Mutating a minibinder against NAD(P)H-quinone oxidoreductase subunit N

Target, from Prochlorococcus marinus: MPLLLTGKKFHNDLKTNKCLAIFAPLEGGYETRLLRRMRAKGFKTFITSARGLGDPEVFLLKLHGVRPPHLGHQSVGRNGALGEVQQVIPQASELFNENDKNKLLWLLEGQVLSQSELESLIEICTKDNKLTIVVEMGGSRKLEWKSLSNYILDEFEN

Starting binder: QNVYELSENTYLFEFDTEFEGETITVYDIVRRDDDDDGDTYRLEFYFSKPVPGIVRLKLMVLFALLVQ

A model of the two together, with the target as the first chain:
Amino acid sequence: MPLLLTGKKFHNDLKTNKCLAIFAPLEGGYETRLLRRMRAKGFKTFITSARGLGDPEVFLLKLHGVRPPHLGHQSVGRNGALGEVQQVIPQASELFNENDKNKLLWLLEGQVLSQSELESLIEICTKDNKLTIVVEMGGSRKLEWKSLSNYILDEFEN
Amino acid sequence: QNVYELSENTYLFEFDTEFEGETITVYDIVRRDDDDDGDTYRLEFYFSKPVPGIVRLKLMVLFALLVQ
């Protein structure tokens, strides 16, 4: 088990390449450990899916119990929708000076992205020196990664 | 842009932008993990209208950069 290659190598490769494609076992747990290591190195981490989205009204109401404020002035009762949602004024959060942190965006389900979509992620990382992106592809029997540029070359350009 | 607290450590960000002359509202549900040492955010993005995948990705990244 290459214990020395996991967190340190990932951190170095992410800093060098900015954008990685990652292949990981389906059981999970590895992303949690890698993200914790990156947070310990001062990164702010974000996790989201690359997959497309459904109707926001249906999804917010059904899965989170919230109606977007502009969609419902008529009460639907107090069933967990927009009844008591309070708008937060972000004055206090602007007092925290963490704008200088490196950022890691971890995209789940990256296998749905087209070649041009993957290329746009590289372009975005090129324009922002504080941003790194990891695109999680389909499952693998062991954890491995490569630069997103090499992934694109291997999968689409030969 | 509006921010709403849905519950403890869960927020809804609402952002309007334009694509091809039409207003698109981006909804981002942000969950801040209860990890005492971490800055991890779980994001869910919803768009008021369909957008091309490249535009969607750019808007998602823009929101990730704006969220504390």

Every structure and binding effect described here is a computational prediction, not a measurement.

1. Problem: With arginine in place of its Glu5, asparagine in place of Asp39 and leucine in place of Val61, does the binder hold the target more or less tightly? Solution: Less tightly, by prediction, so the start remains the running best. Arg5 gains a backbone hydrogen bond with target Gln86 and Leu61 reaches target Leu105, but neutral Asn39 loses the salt bridge to target Lys101. No single mutation can be blamed.

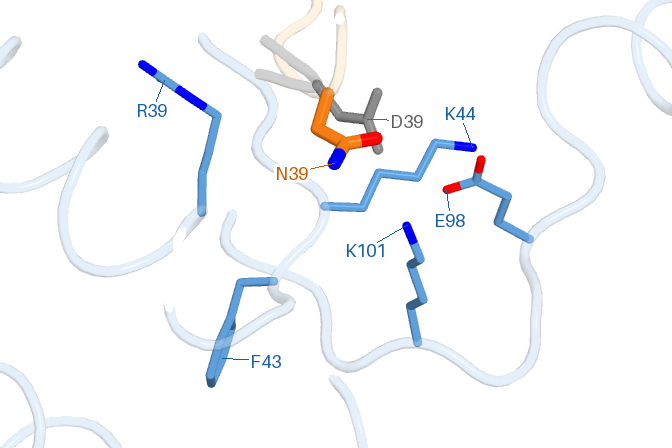
Asparagine (orange) in place of binder Asp39 (gray), with target Arg39, Lys44 and Lys101 (blue). Only one of the repeated predictions is pictured each time, with dashes for its possible hydrogen bonds; only those that persist from model to model count as bonds in the text.

2. Problem: Do tryptophan in place of Tyr11, aspartate in place of Thr40 and asparagine in place of Gln68 make a weaker binder? Solution: No, predicted binding is about unchanged. Trp11 meets target Leu95 and Phe96, and Asp40 turns a hydrogen bond with target Arg39 into a salt bridge. However, the binder shifts and loses other hydrophobic contacts, perhaps cancelling these gains.

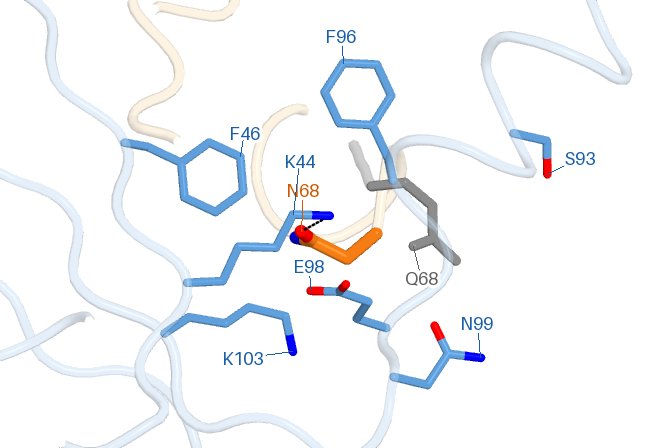
Asparagine in place of binder Gln68, with target Lys44, Phe46 and Lys103.

3. Problem: Does the binder tolerate glutamate in place of Tyr41, valine in place of Ile54 and asparagine in place of Gln68? Solution: No, predicted affinity falls, and the complex cannot be modelled reliably. Tyr41, on the binder's fourth strand, lies against target Phe46 while its backbone pairs with target Thr45 and Ile47. A charge plausibly suits this hydrophobic spot poorly.

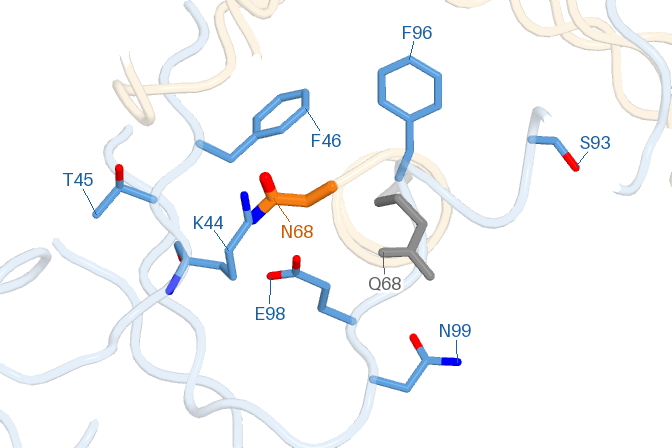
Asparagine in place of binder Gln68, with target Lys44, Phe96 and Glu98.

4. Problem: Is the binder better or worse with lysine in place of Glu5, tyrosine in place of Arg42 and asparagine in place of Gln68? Solution: Neither; modelled binding looks about equal. Tyr42 rests on target Ile47 as arginine does. New hydrogen bonds to target Gln86 and Lys103 may offset lost packing against target Pro56, Val66 and Pro69.

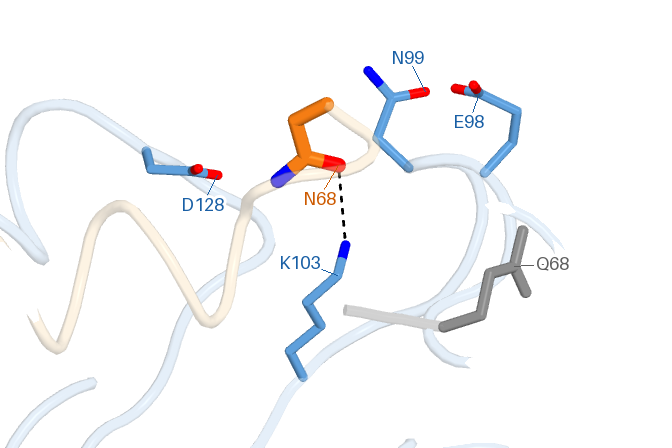
Asparagine in place of binder Gln68, overlaid, with target Asn99 and Lys103.

5. Problem: Do tyrosine in place of Val3, methionine in place of Tyr4 and serine in place of Tyr41 weaken the binder? Solution: Yes, predicted binding is far weaker, and no trustworthy arrangement emerges. Small, polar serine probably cannot cover target Phe46 as Tyr41 does, though removing the Tyr4 ring from target Pro69 may also matter.

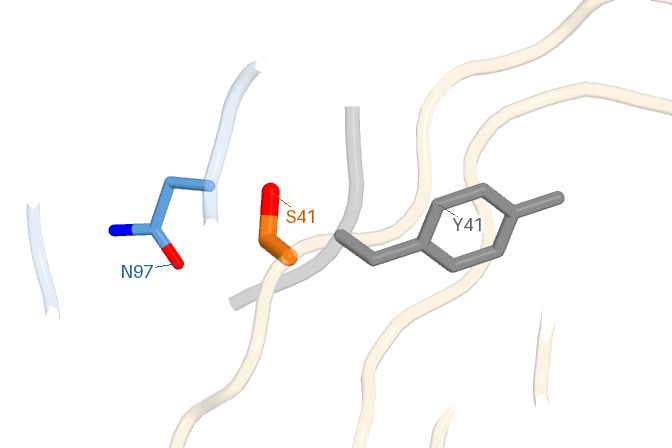
Serine in place of binder Tyr41, overlaid, with target Asn97.

6. Problem: Can the binder take phenylalanine in place of Leu12, glutamine in place of Asp35 and isoleucine in place of Tyr46 without losing affinity? Solution: Yes, computed affinity is essentially unchanged. Phe12 and Ile46 add hydrophobic contact around target Leu60, possibly compensating for the loss of Asp35's salt bridge to target Arg39.

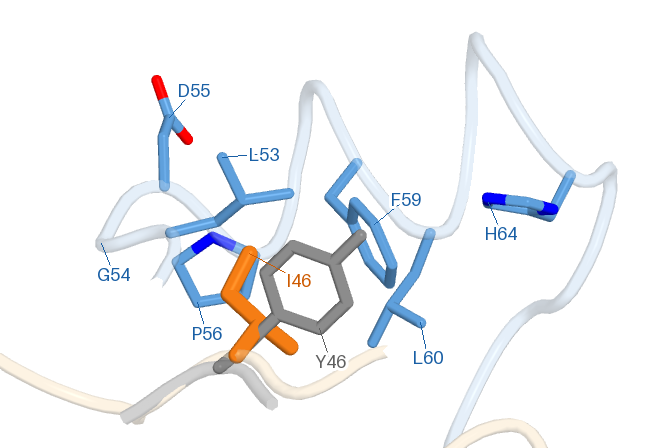
Isoleucine in place of binder Tyr46, with target Leu53, Pro56, Phe59 and Leu60.

7. Problem: Do tyrosine in place of Asp39, valine in place of Ala64 and asparagine in place of Gln68 leave the binder better or worse? Solution: Better in predicted binding, and this variant becomes the running best. On the binder's helix, Ala64 only grazes target Phe46, whereas the larger valine nestles against it and target Leu105. Tyr39 gives up the salt bridge to target Lys101 but removes a like charge near target Glu98. Either added packing or reduced repulsion could contribute.

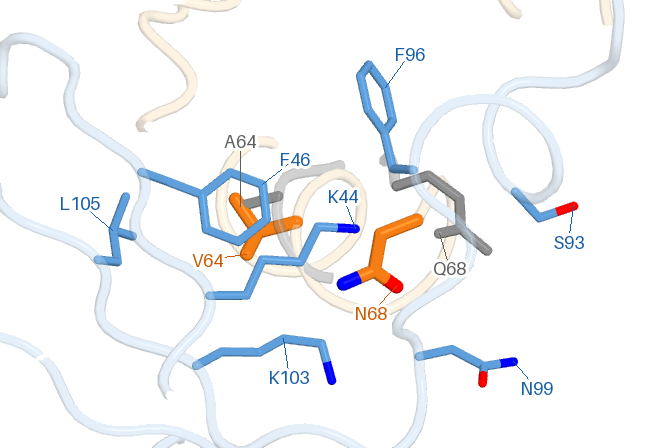
Valine in place of binder Ala64 and asparagine in place of Gln68, with target Phe46, Lys103 and Leu105.

8. Problem: Is the binder weaker with arginine in place of Glu5, serine in place of Val64 and glutamine in place of Asn68? Solution: Yes, slightly, by prediction. Serine makes little contact with target Phe46 and Leu105. That loss of nonpolar packing may outweigh the hydrogen bonds that Arg5 and Gln68 form with the target's backbone.

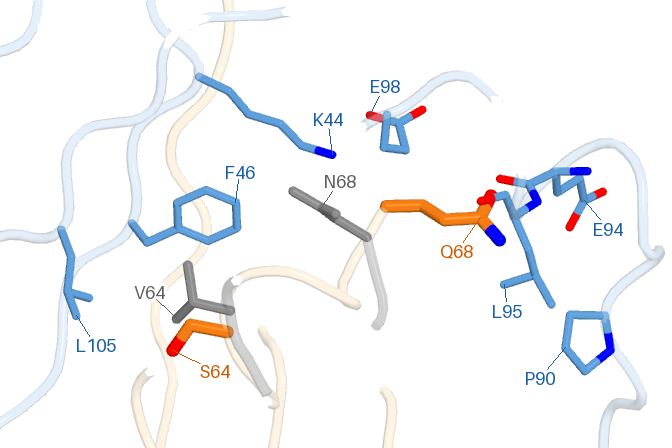
Serine in place of binder Val64 and glutamine in place of Asn68, with target Phe46, Glu94 and Leu105.

9. Problem: Does the binder tolerate alanine in place of Ser7, isoleucine in place of Tyr41 and serine in place of Leu66? Solution: Yes, predicted affinity even improves, making this the running best. Ile41 keeps the strand pairing and the packing against target Lys44, Phe46 and Phe96, while Ala7 and Ser66 make little or no contact. Isoleucine's preference for strands may help, as may a new hydrogen bond from binder Val64 to target Lys103.

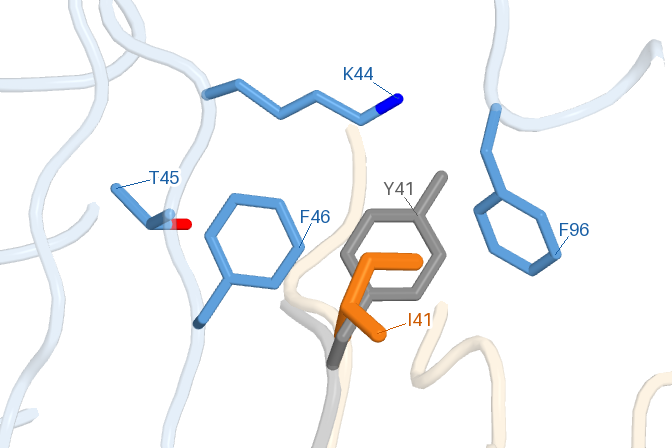
Isoleucine in place of binder Tyr41, with target Lys44, Phe46 and Phe96.

10. Problem: Does the binder fare better or worse with leucine in place of Arg42 and tyrosine in place of Val64? Solution: Far worse in predicted binding, with its placement left uncertain. Arg42 only brushes target Ile47, but Val64 sits against target Phe46 and Leu105, where tyrosine may be too bulky. Neither mutation is tested alone.

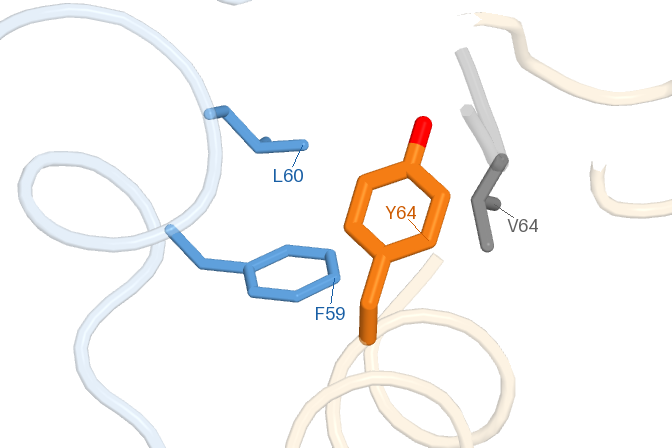
Tyrosine in place of binder Val64, overlaid, with target Phe59 and Leu60.

11. Problem: Do lysine in place of Glu5 and aspartate in place of Thr40 make a weaker binder? Solution: No, a slightly stronger one is predicted, and it becomes the running best. Lys5 has no lasting target contact, while Asp40 keeps the hydrogen bond to target Thr45 and pairs its charge with target Arg39. That salt bridge may help modestly, though variant 2 has it without a net gain.

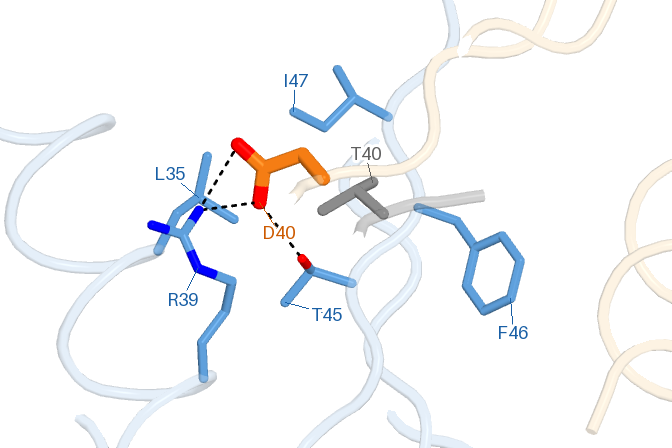
Aspartate in place of binder Thr40, with target Arg39, Thr45 and Ile47.

12. Problem: Can the binder accept valine in place of Thr17, tyrosine in place of Arg42 and valine in place of Ile54? Solution: Yes, with expected affinity about the same, so the running best stands. Val17 does not engage the target, Tyr42 retains target Ile47, and Val54 keeps target Ser116 and Glu117 while adding Ser120. These side chains seem to do much the same job as before.

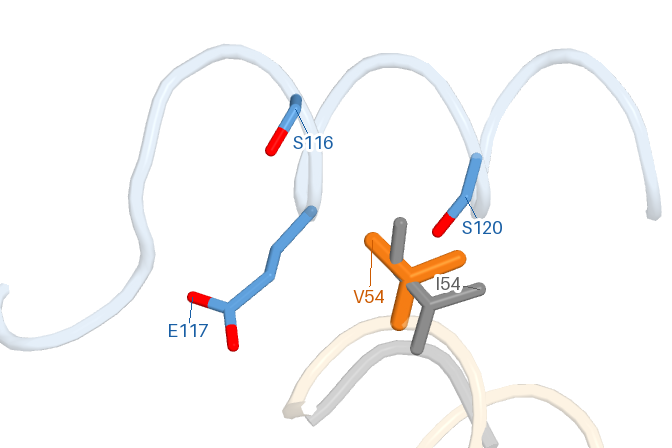
Valine in place of binder Ile54, with target Ser116, Glu117 and Ser120.

13. Problem: Do valine in place of Thr17 and isoleucine in place of Met60 leave the binder better or worse? Solution: Neither; computed binding looks about equal. Ile60 settles against target Thr48 and Leu105, where methionine makes scant contact. But the binder shifts and its Ile29 leaves target Leu60 and His64, perhaps an even trade.

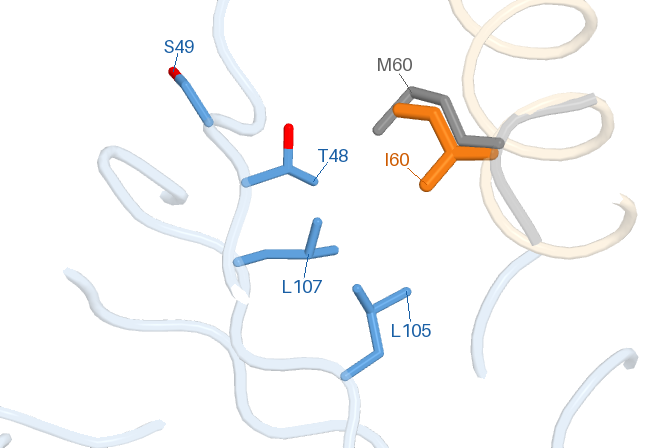
Isoleucine in place of binder Met60, with target Thr48 and Leu105.

14. Problem: Do asparagine in place of Gln1, methionine in place of Ile41 and tryptophan in place of Ser66 weaken the binder? Solution: Yes, predicted binding is weaker. Met41 preserves the strand pairing and adds target Leu95, while Asn1 and Trp66 hardly engage, so their contacts do not explain the drop. Packing lost elsewhere, at target Leu60 and His64, might contribute.

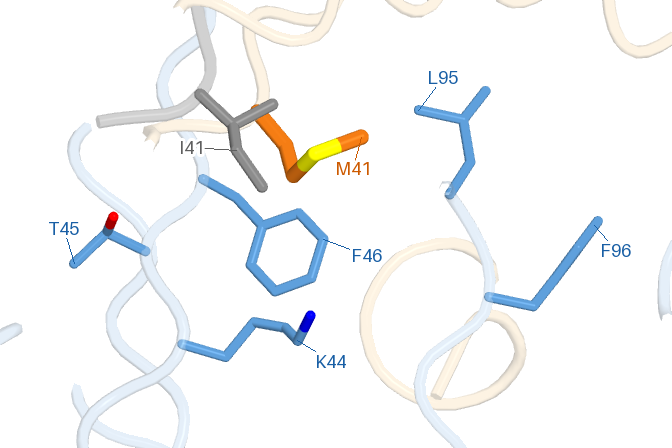
Methionine in place of binder Ile41, with target Phe46 and Leu95.

The overall best is variant 11, predicted to bind far better than the start, with a confidently modelled interface. It carries Lys5, Ala7, Tyr39, Asp40, Ile41, Val64, Ser66 and Asn68.

Final binder: QNVYKLAENTYLFEFDTEFEGETITVYDIVRRDDDDDGYDIRLEFYFSKPVPGIVRLKLMVLFVLSVN

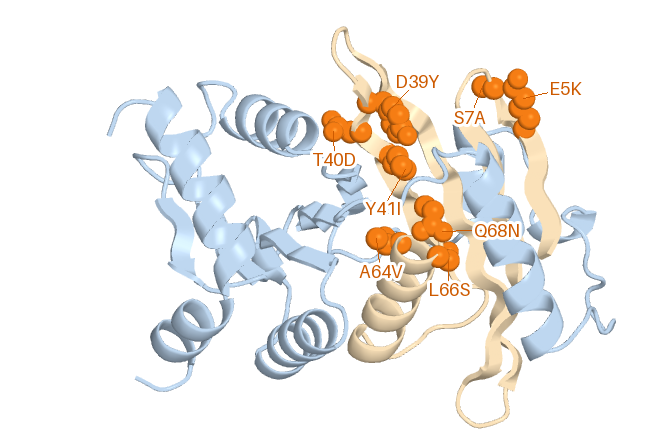
The final complex, with the target pale blue, the binder pale orange and changed side chains as orange spheres.

The predictions favor a binder strand whose positions 41 and 43 pair with the backbone of target Thr45 and Ile47 and cover target Phe46 with hydrophobic side chains, such as Ile41 and Leu43. They favor acidic residues at binder positions 35, 36 and 40, facing target Arg36 and Arg39, and a compact nonpolar residue such as valine at 64. Binder Tyr27, Ile29 and Tyr46 supply hydrophobic packing around target Leu60, while binder Leu57 and Val61 meet target Leu121 and Ile124.

The predictions argue against glutamate or serine at binder position 41, and against tyrosine or, more mildly, serine at 64. Because mutations always come in groups here, each preference remains an inference.